# A minibinder for ecotin

The target was ecotin from Strigomonadinae.

Target sequence: MAYCTVDIDYAEPVEGNKRIIFALDPFDPSFEAAHCRLQLIPGRMVELARADASSAPTLGGTVEEMLLESGPTCYFVDLAEELVMTRIALHAAADEEKVRHFVPLADAPVFRYNSRFPVVVYLPEDAELRYSVWTSGGEMTAQEE

Starting binder: RRFLARVDLDGYVLFFFFNSDDEDDENGYYILLIIDKNGRLYQFRLSREQYREIEDAIEALQQ

Nothing was measured in a laboratory: every structure and every outcome described here was computed.

## The binder's sheet and N-terminus

In round 1, F3W and R6Q, applied to the starting binder, yielded a far looser predicted binder of the target. In the binder's first strand, F3 had rested against target R116, while R6 had hydrogen-bonded to the backbone of target L24 and S115 and touched P26. The variant could not be placed reliably on the target, and the effects of the two substitutions could not be separated.

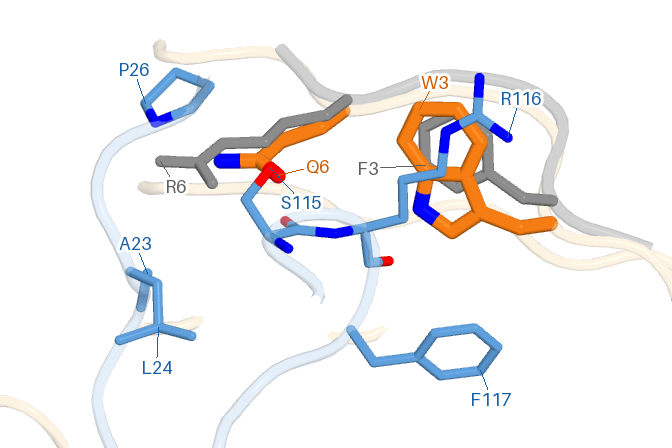
R6Q and F3W laid onto the earlier pose near target L24, S115 and R116, with old side chains gray, new ones orange and target residues blue. The close-ups each come from a single predicted structure, whose polar contacts are dashed; the text goes by what most predictions agree on, which may be fewer bonds.

For round 2, the model suggested that F17W, in strand 2, left affinity lower than before. The phenylalanine had lain against target F117. Tryptophan kept that contact and reached P118, but binder I31 lost touch with target I8, so the larger ring may have disturbed the fit nearby.

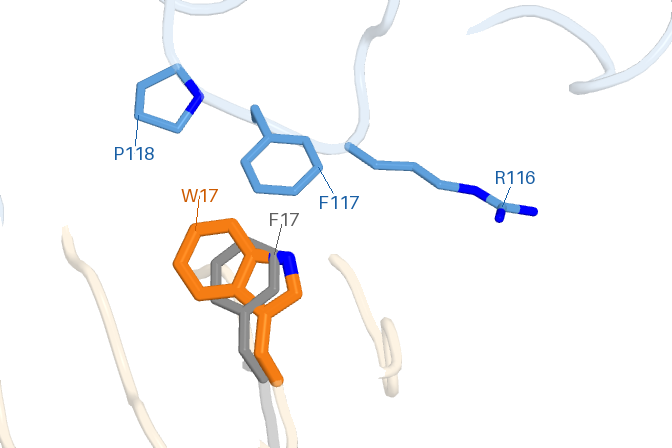
F17W beside target R116, F117 and P118.

Round 3 combined R1Y, E49F and Q50E, and the variant's predicted grip was looser than before. Binder R1 had formed a salt bridge with target D9; tyrosine, lacking the charge, lay against target I8 and P72. In the binder's helix, Q50E gave up contacts with target M1, A2 and Y3, while position 49 made no lasting contact in either form. Either loss could have contributed.

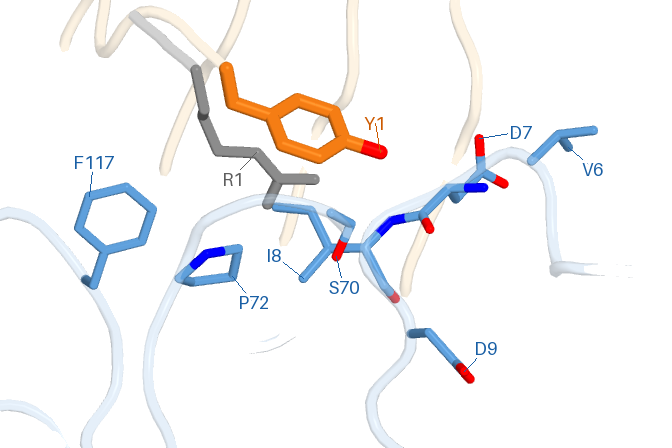
R1Y near target I8, D9 and P72.

In round 4, L33W in strand 3 yielded a much looser binder in the prediction. Leucine had sat against target P118, whereas tryptophan also reached Y10, I21 and V120. The pose shifted, and binder F15, F17 and I35 lost contacts with target R116, F117 and I21, respectively. The bulky ring probably won its new contacts at its neighbours' expense.

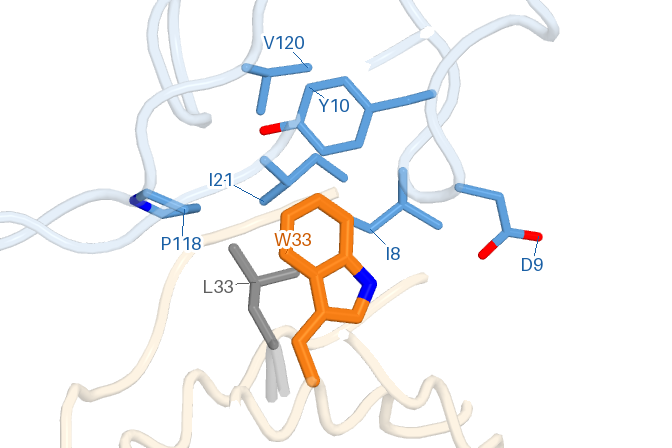
L33W among target Y10, I21, P118 and V120.

Round 5 tested R6L alone, and the model put affinity far lower than before. No reliable pose emerged. Arginine can donate hydrogen bonds to backbone carbonyls from the end of a long side chain, and leucine cannot, so the bonds to target L24 and S115 were probably an anchor. The starting binder remained the working design.

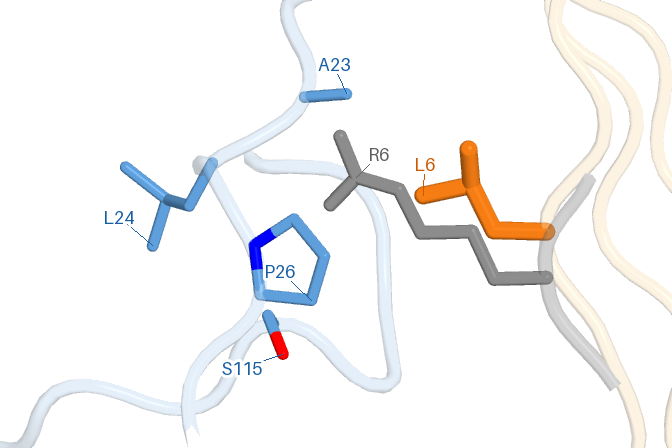
R6L near target A23, L24, P26 and S115.

## The central strands and the edge of the sheet

Round 6 brought F15W, I35L and G39N, and the variant's predicted grip was tighter than before. In strand 2, W15 kept the phenylalanine's contacts with target R116, F117 and P118, and added a contact with A23 and hydrogen bonds to the backbone of S115 and R116. Binder L35 still covered target I21, F22 and A23 but no longer met P118, and position 39 only grazed target I21 in both forms. No substitution could be credited alone, and all three entered the working design.

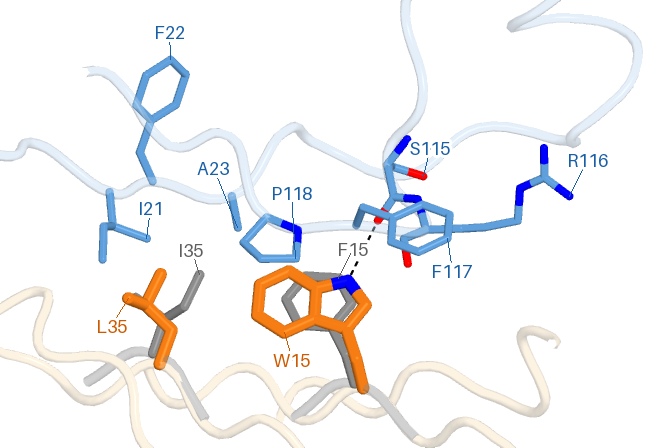
F15W and I35L beside target I21 to A23 and S115 to P118.

In round 7, W15F and F17Y yielded a binder predicted to be about equivalent to the working design. Position 15 lost its hydrogen bonds and its contact with target A23, while binder Y17 stayed against target F117 and gained a hydrogen bond to the R116 backbone. The changes may have offset each other, or each may have mattered little. Neither was kept.

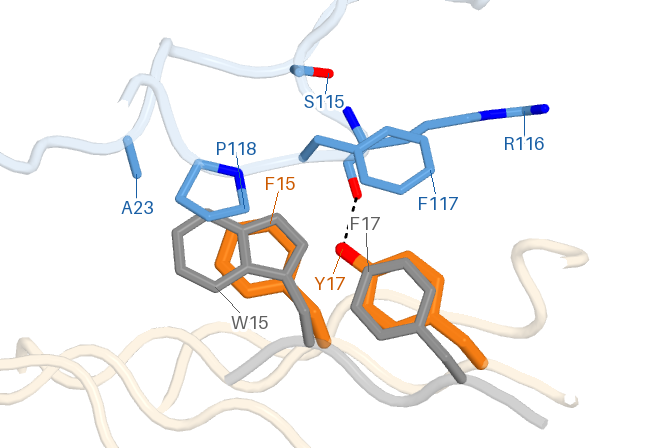
W15F and F17Y near target A23, S115, R116 and F117.

For round 8, the model suggested that L41A, in strand 4, left affinity higher than before. Leucine had pressed against target Y10 and I21; alanine met I8 instead. Binder R45 gained a backbone hydrogen bond with target C4, and binder N39 and F3 reached target F22 and F117, respectively. Removing bulk seemed to let the strand settle alongside the target's N-terminal stretch. L41A was carried forward.

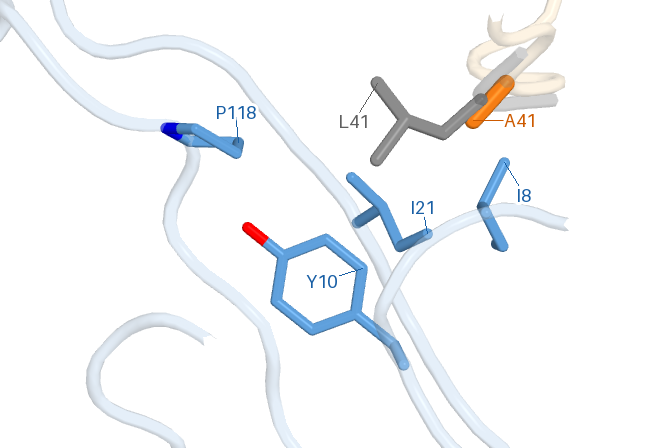
L41A among target I8, Y10 and I21.

Round 9 combined R6D, F17N and A41S, and the variant's modelled grip was far looser than before. It had no dependable pose. Aspartate could not donate the hydrogen bonds of binder R6, and polar groups replaced the nonpolar side chains facing target F117 and I8. Given round 5, losing the arginine might have been enough.

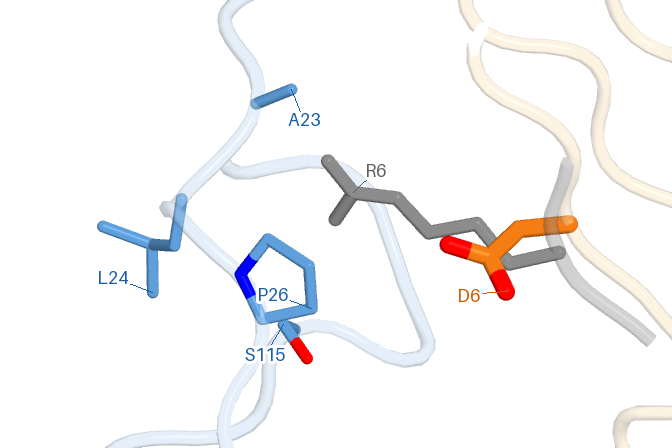
R6D laid onto the earlier pose near target L24, P26 and S115.

In round 10, F17Y and E26P yielded a tighter predicted binder. Binder Y17 again kept its ring against target F117 and added a hydrogen bond to the R116 backbone, which phenylalanine could not make. Loop position 26 made no persistent target contact, although proline might have stiffened the loop. Binder Q43 also gained a bond to the backbone of target D9. The share of each substitution was unknown, and both joined the working design.

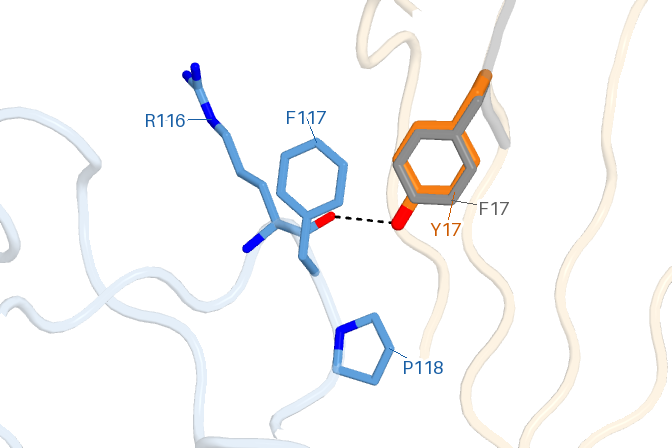
F17Y beside target R116, F117 and P118.

## Around target P118 and D9

For round 11, the model suggested that L33A left affinity far lower than before. Alanine fell short of target P118 and merely brushed Y10, and the contacts of binder A41 and Q43 rearranged. Together with round 4, this implied a site that needed filling, but by a side chain of about leucine's size.

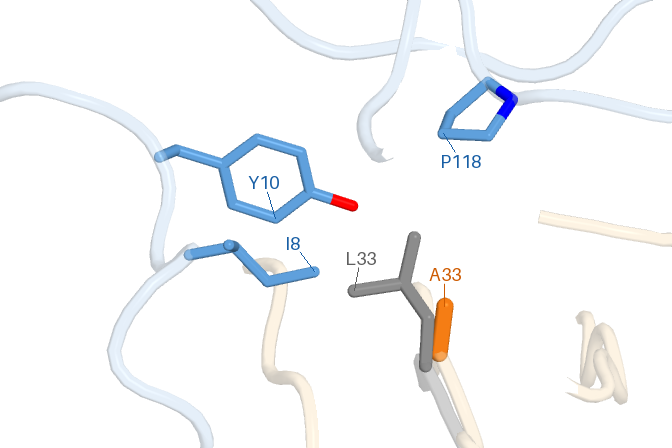
L33A near target I8, Y10 and P118.

In round 12, the R1M variant's predicted grip was much looser than before. Binder R1 had touched target F117 and formed the salt bridge with D9, whereas methionine met only target G71. The backbone bond between binder R45 and target C4 also disappeared. A long side chain without the positive charge was apparently not enough.

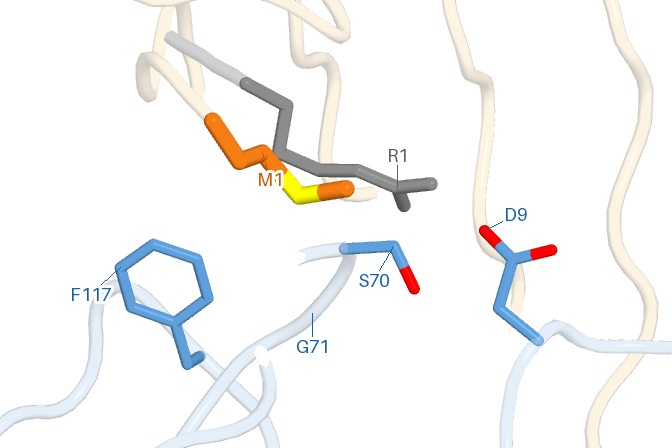
R1M near target D9, G71 and F117.

In round 13, W15Y yielded a binder expected to match the working design, and it was not adopted. Tyrosine retained the contacts with target R116, F117 and P118, but lost A23 and the backbone hydrogen bonds. An aromatic ring on this patch therefore seemed to matter more than tryptophan's extra interactions.

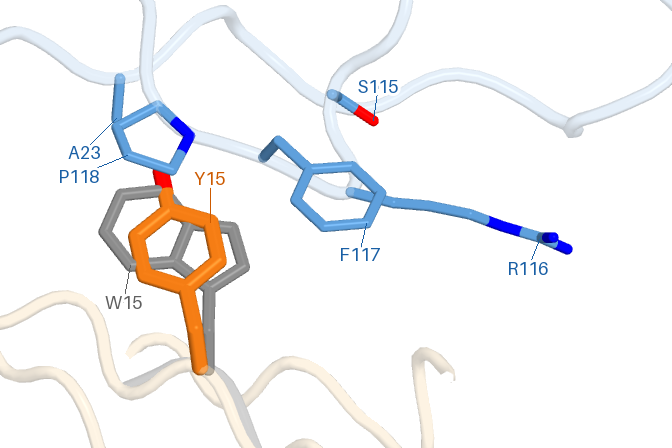
W15Y beside target A23 and S115 to P118.

## Strand 4, the helix and the target's N-terminal stretch

For round 14, the model suggested that R6K, Q43L and R45L left affinity far lower than before. The complex could not be modelled with confidence. Binder Q43 and R45 had paired through their backbones with target V6 and C4, and Q43 had also hydrogen-bonded to target D9. Leucine lacked glutamine's polar tip, and lysine kept the charge of binder R6 without its reach or its broad array of donors. Any of the three could have been responsible.

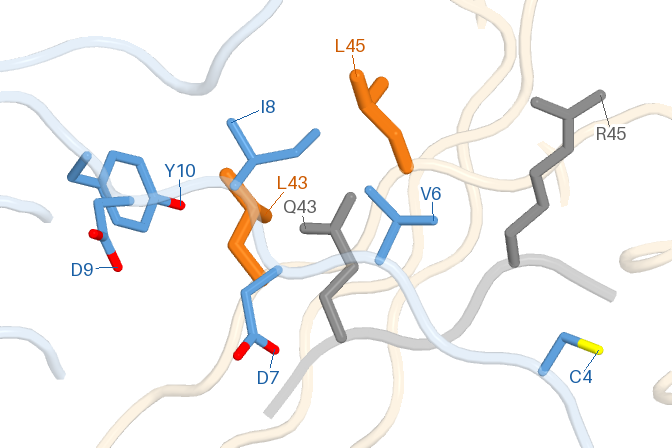
Q43L and R45L along target C4, V6, I8 and D9.

Round 15 combined Y42E, Q43N and E53H, and the variant's computed grip was far looser than before. Binder N43 kept a hydrogen bond to target D9 but lost the pairing with V6 and the contact with I8. Position 42 lost its slight touch on target I8, and position 53 left target M1. Binder R45 traded its backbone bond to target C4 for a salt bridge with D7. The strand seemed to have peeled away, though the cause was not isolated.

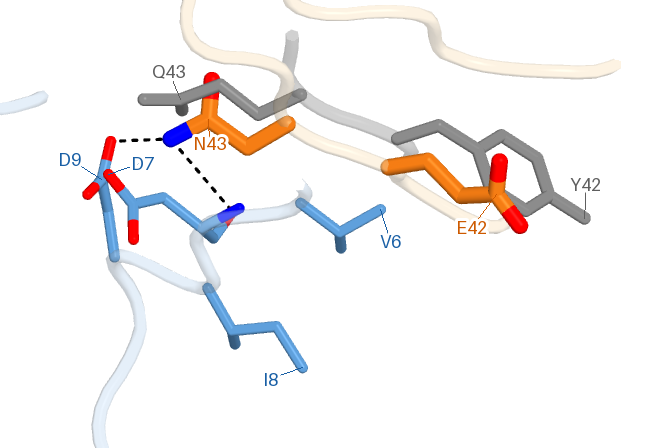
Q43N and Y42E near target V6, D7, I8 and D9.

In round 16, Y17F and F44H yielded a looser predicted binder. Binder F17 still met target F117 but lost the hydrogen bond to R116. The more polar H44 abandoned phenylalanine's contacts with target Y3 and T5, and binder Q43 lost its pairing with target V6. The result was consistent with a useful hydroxyl at position 17, but F44H could equally have explained it.

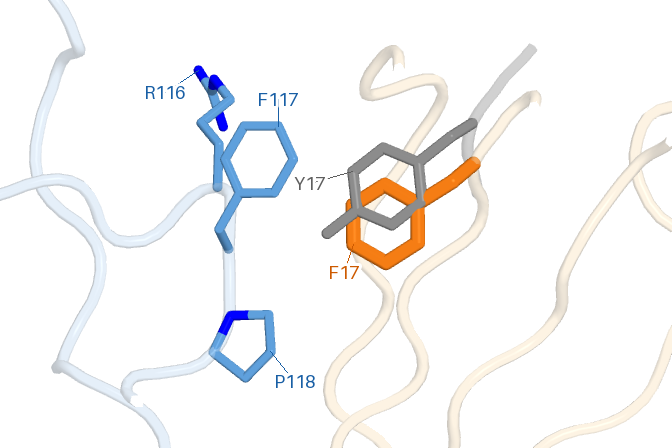
Y17F beside target R116, F117 and P118.

For round 17, the model suggested that W15F and I54V left affinity about where it was, and neither was kept. Phenylalanine, like tyrosine, held target R116, F117 and P118 without the backbone bonds. In the binder's helix, the smaller V54 still reached target Y3. This cast further doubt on tryptophan as the source of the gain in round 6.

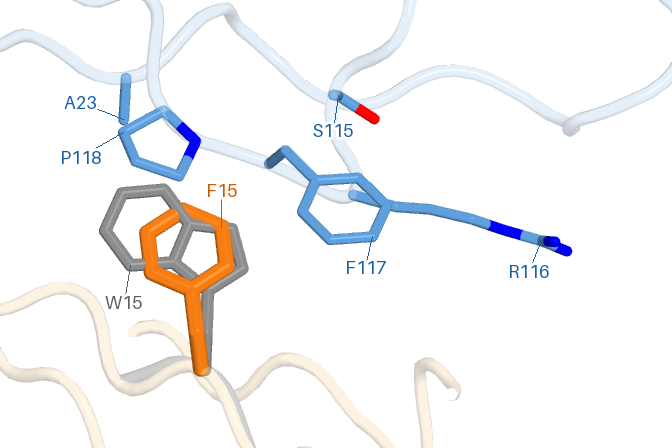
W15F near target A23, R116, F117 and P118.

In round 18, with Y42F and Q50I, the predicted grip was essentially no tighter or looser than before. Position 42 still only skimmed target I8. Binder I50 touched target A2 but gave up glutamine's hydrogen bond and its contacts with M1 and Y3. Binder L46 and I54 also left target Y3, while binder S47 formed hydrogen bonds with target A2. The target's tip seemed able to find an alternative seat, and the working design stayed unchanged.

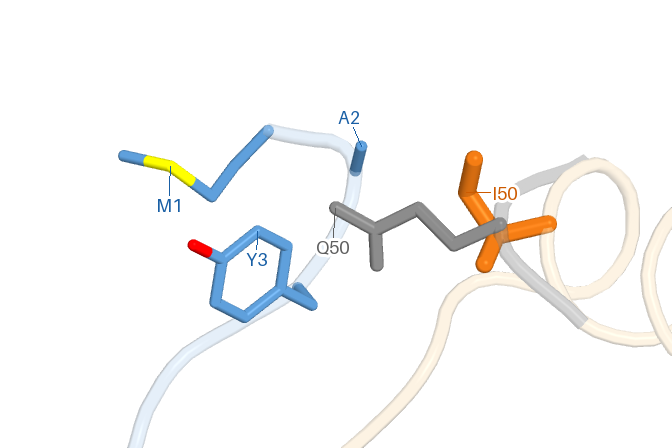
Q50I beside target M1, A2 and Y3.

In round 19, R1M, R40E and R45A yielded a far looser predicted binder. Binder M1 lay by target I8 and S70, with no salt bridge to D9. Position 40 had no stable target contact before or after, A45 lost the pairing with target C4, and binder Q43 lost its bonds to target D9. Since R1M alone had been very costly in round 12, little could be concluded about the other two.

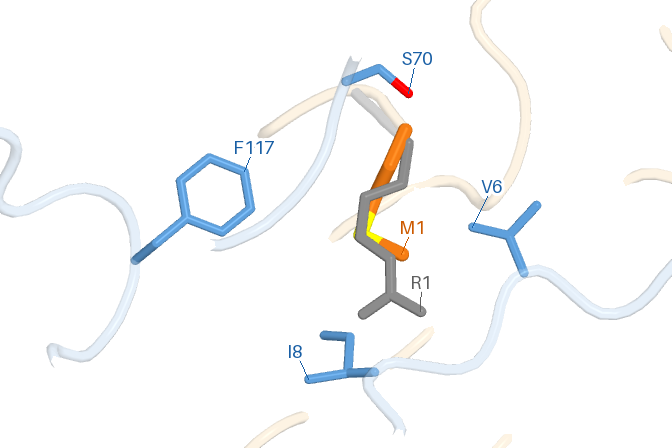
R1M near target I8, S70 and F117, with the old binder laid onto the new pose.

## The whole interface

The best design overall came from round 10 and carried F15W, F17Y, E26P, I35L, G39N and L41A. It was predicted to bind far more tightly than the starting binder, with a confidently modelled interface.

Final binder: RRFLARVDLDGYVLWFYFNSDDEDDPNGYYILLILDKNNRAYQFRLSREQYREIEDAIEALQQ

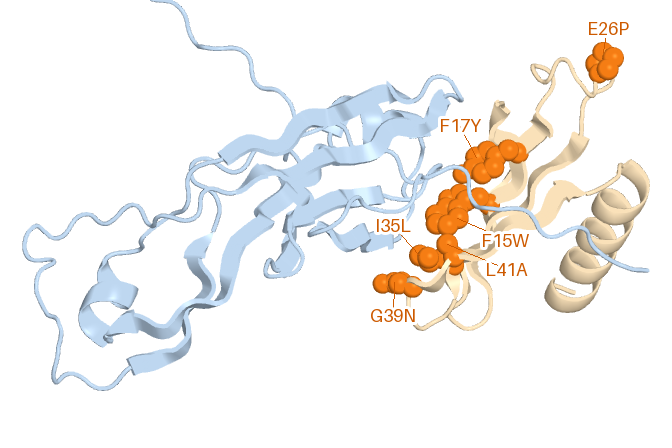
The final complex, with the target pale blue, the binder pale orange and side chains that differ from the start shown as orange spheres.

The predictions favored two arginines on the binder: R6, for the backbone of target L24 and S115, and R1, for target D9. Every variant that replaced either fared worse. Against target R116 to P118, they favored an aromatic residue at binder position 15, where tryptophan, tyrosine and phenylalanine appeared comparable, and tyrosine or phenylalanine rather than tryptophan at 17. Binder position 33 did best with leucine, neither much larger nor much smaller, and an aliphatic side chain at 35 covered target I21 to A23.

Along the target's N-terminal stretch, the predictions favored a small alanine at binder position 41 and intact backbone pairing from positions 43 and 45. Binder Q43 and F44 appeared worth keeping, although neither was changed alone, while the helix contacts with target M1 to Y3 were more forgiving. The changes to avoid were removing either anchoring arginine, crowding or hollowing out the site at target P118, and loosening strand 4 from the target's backbone.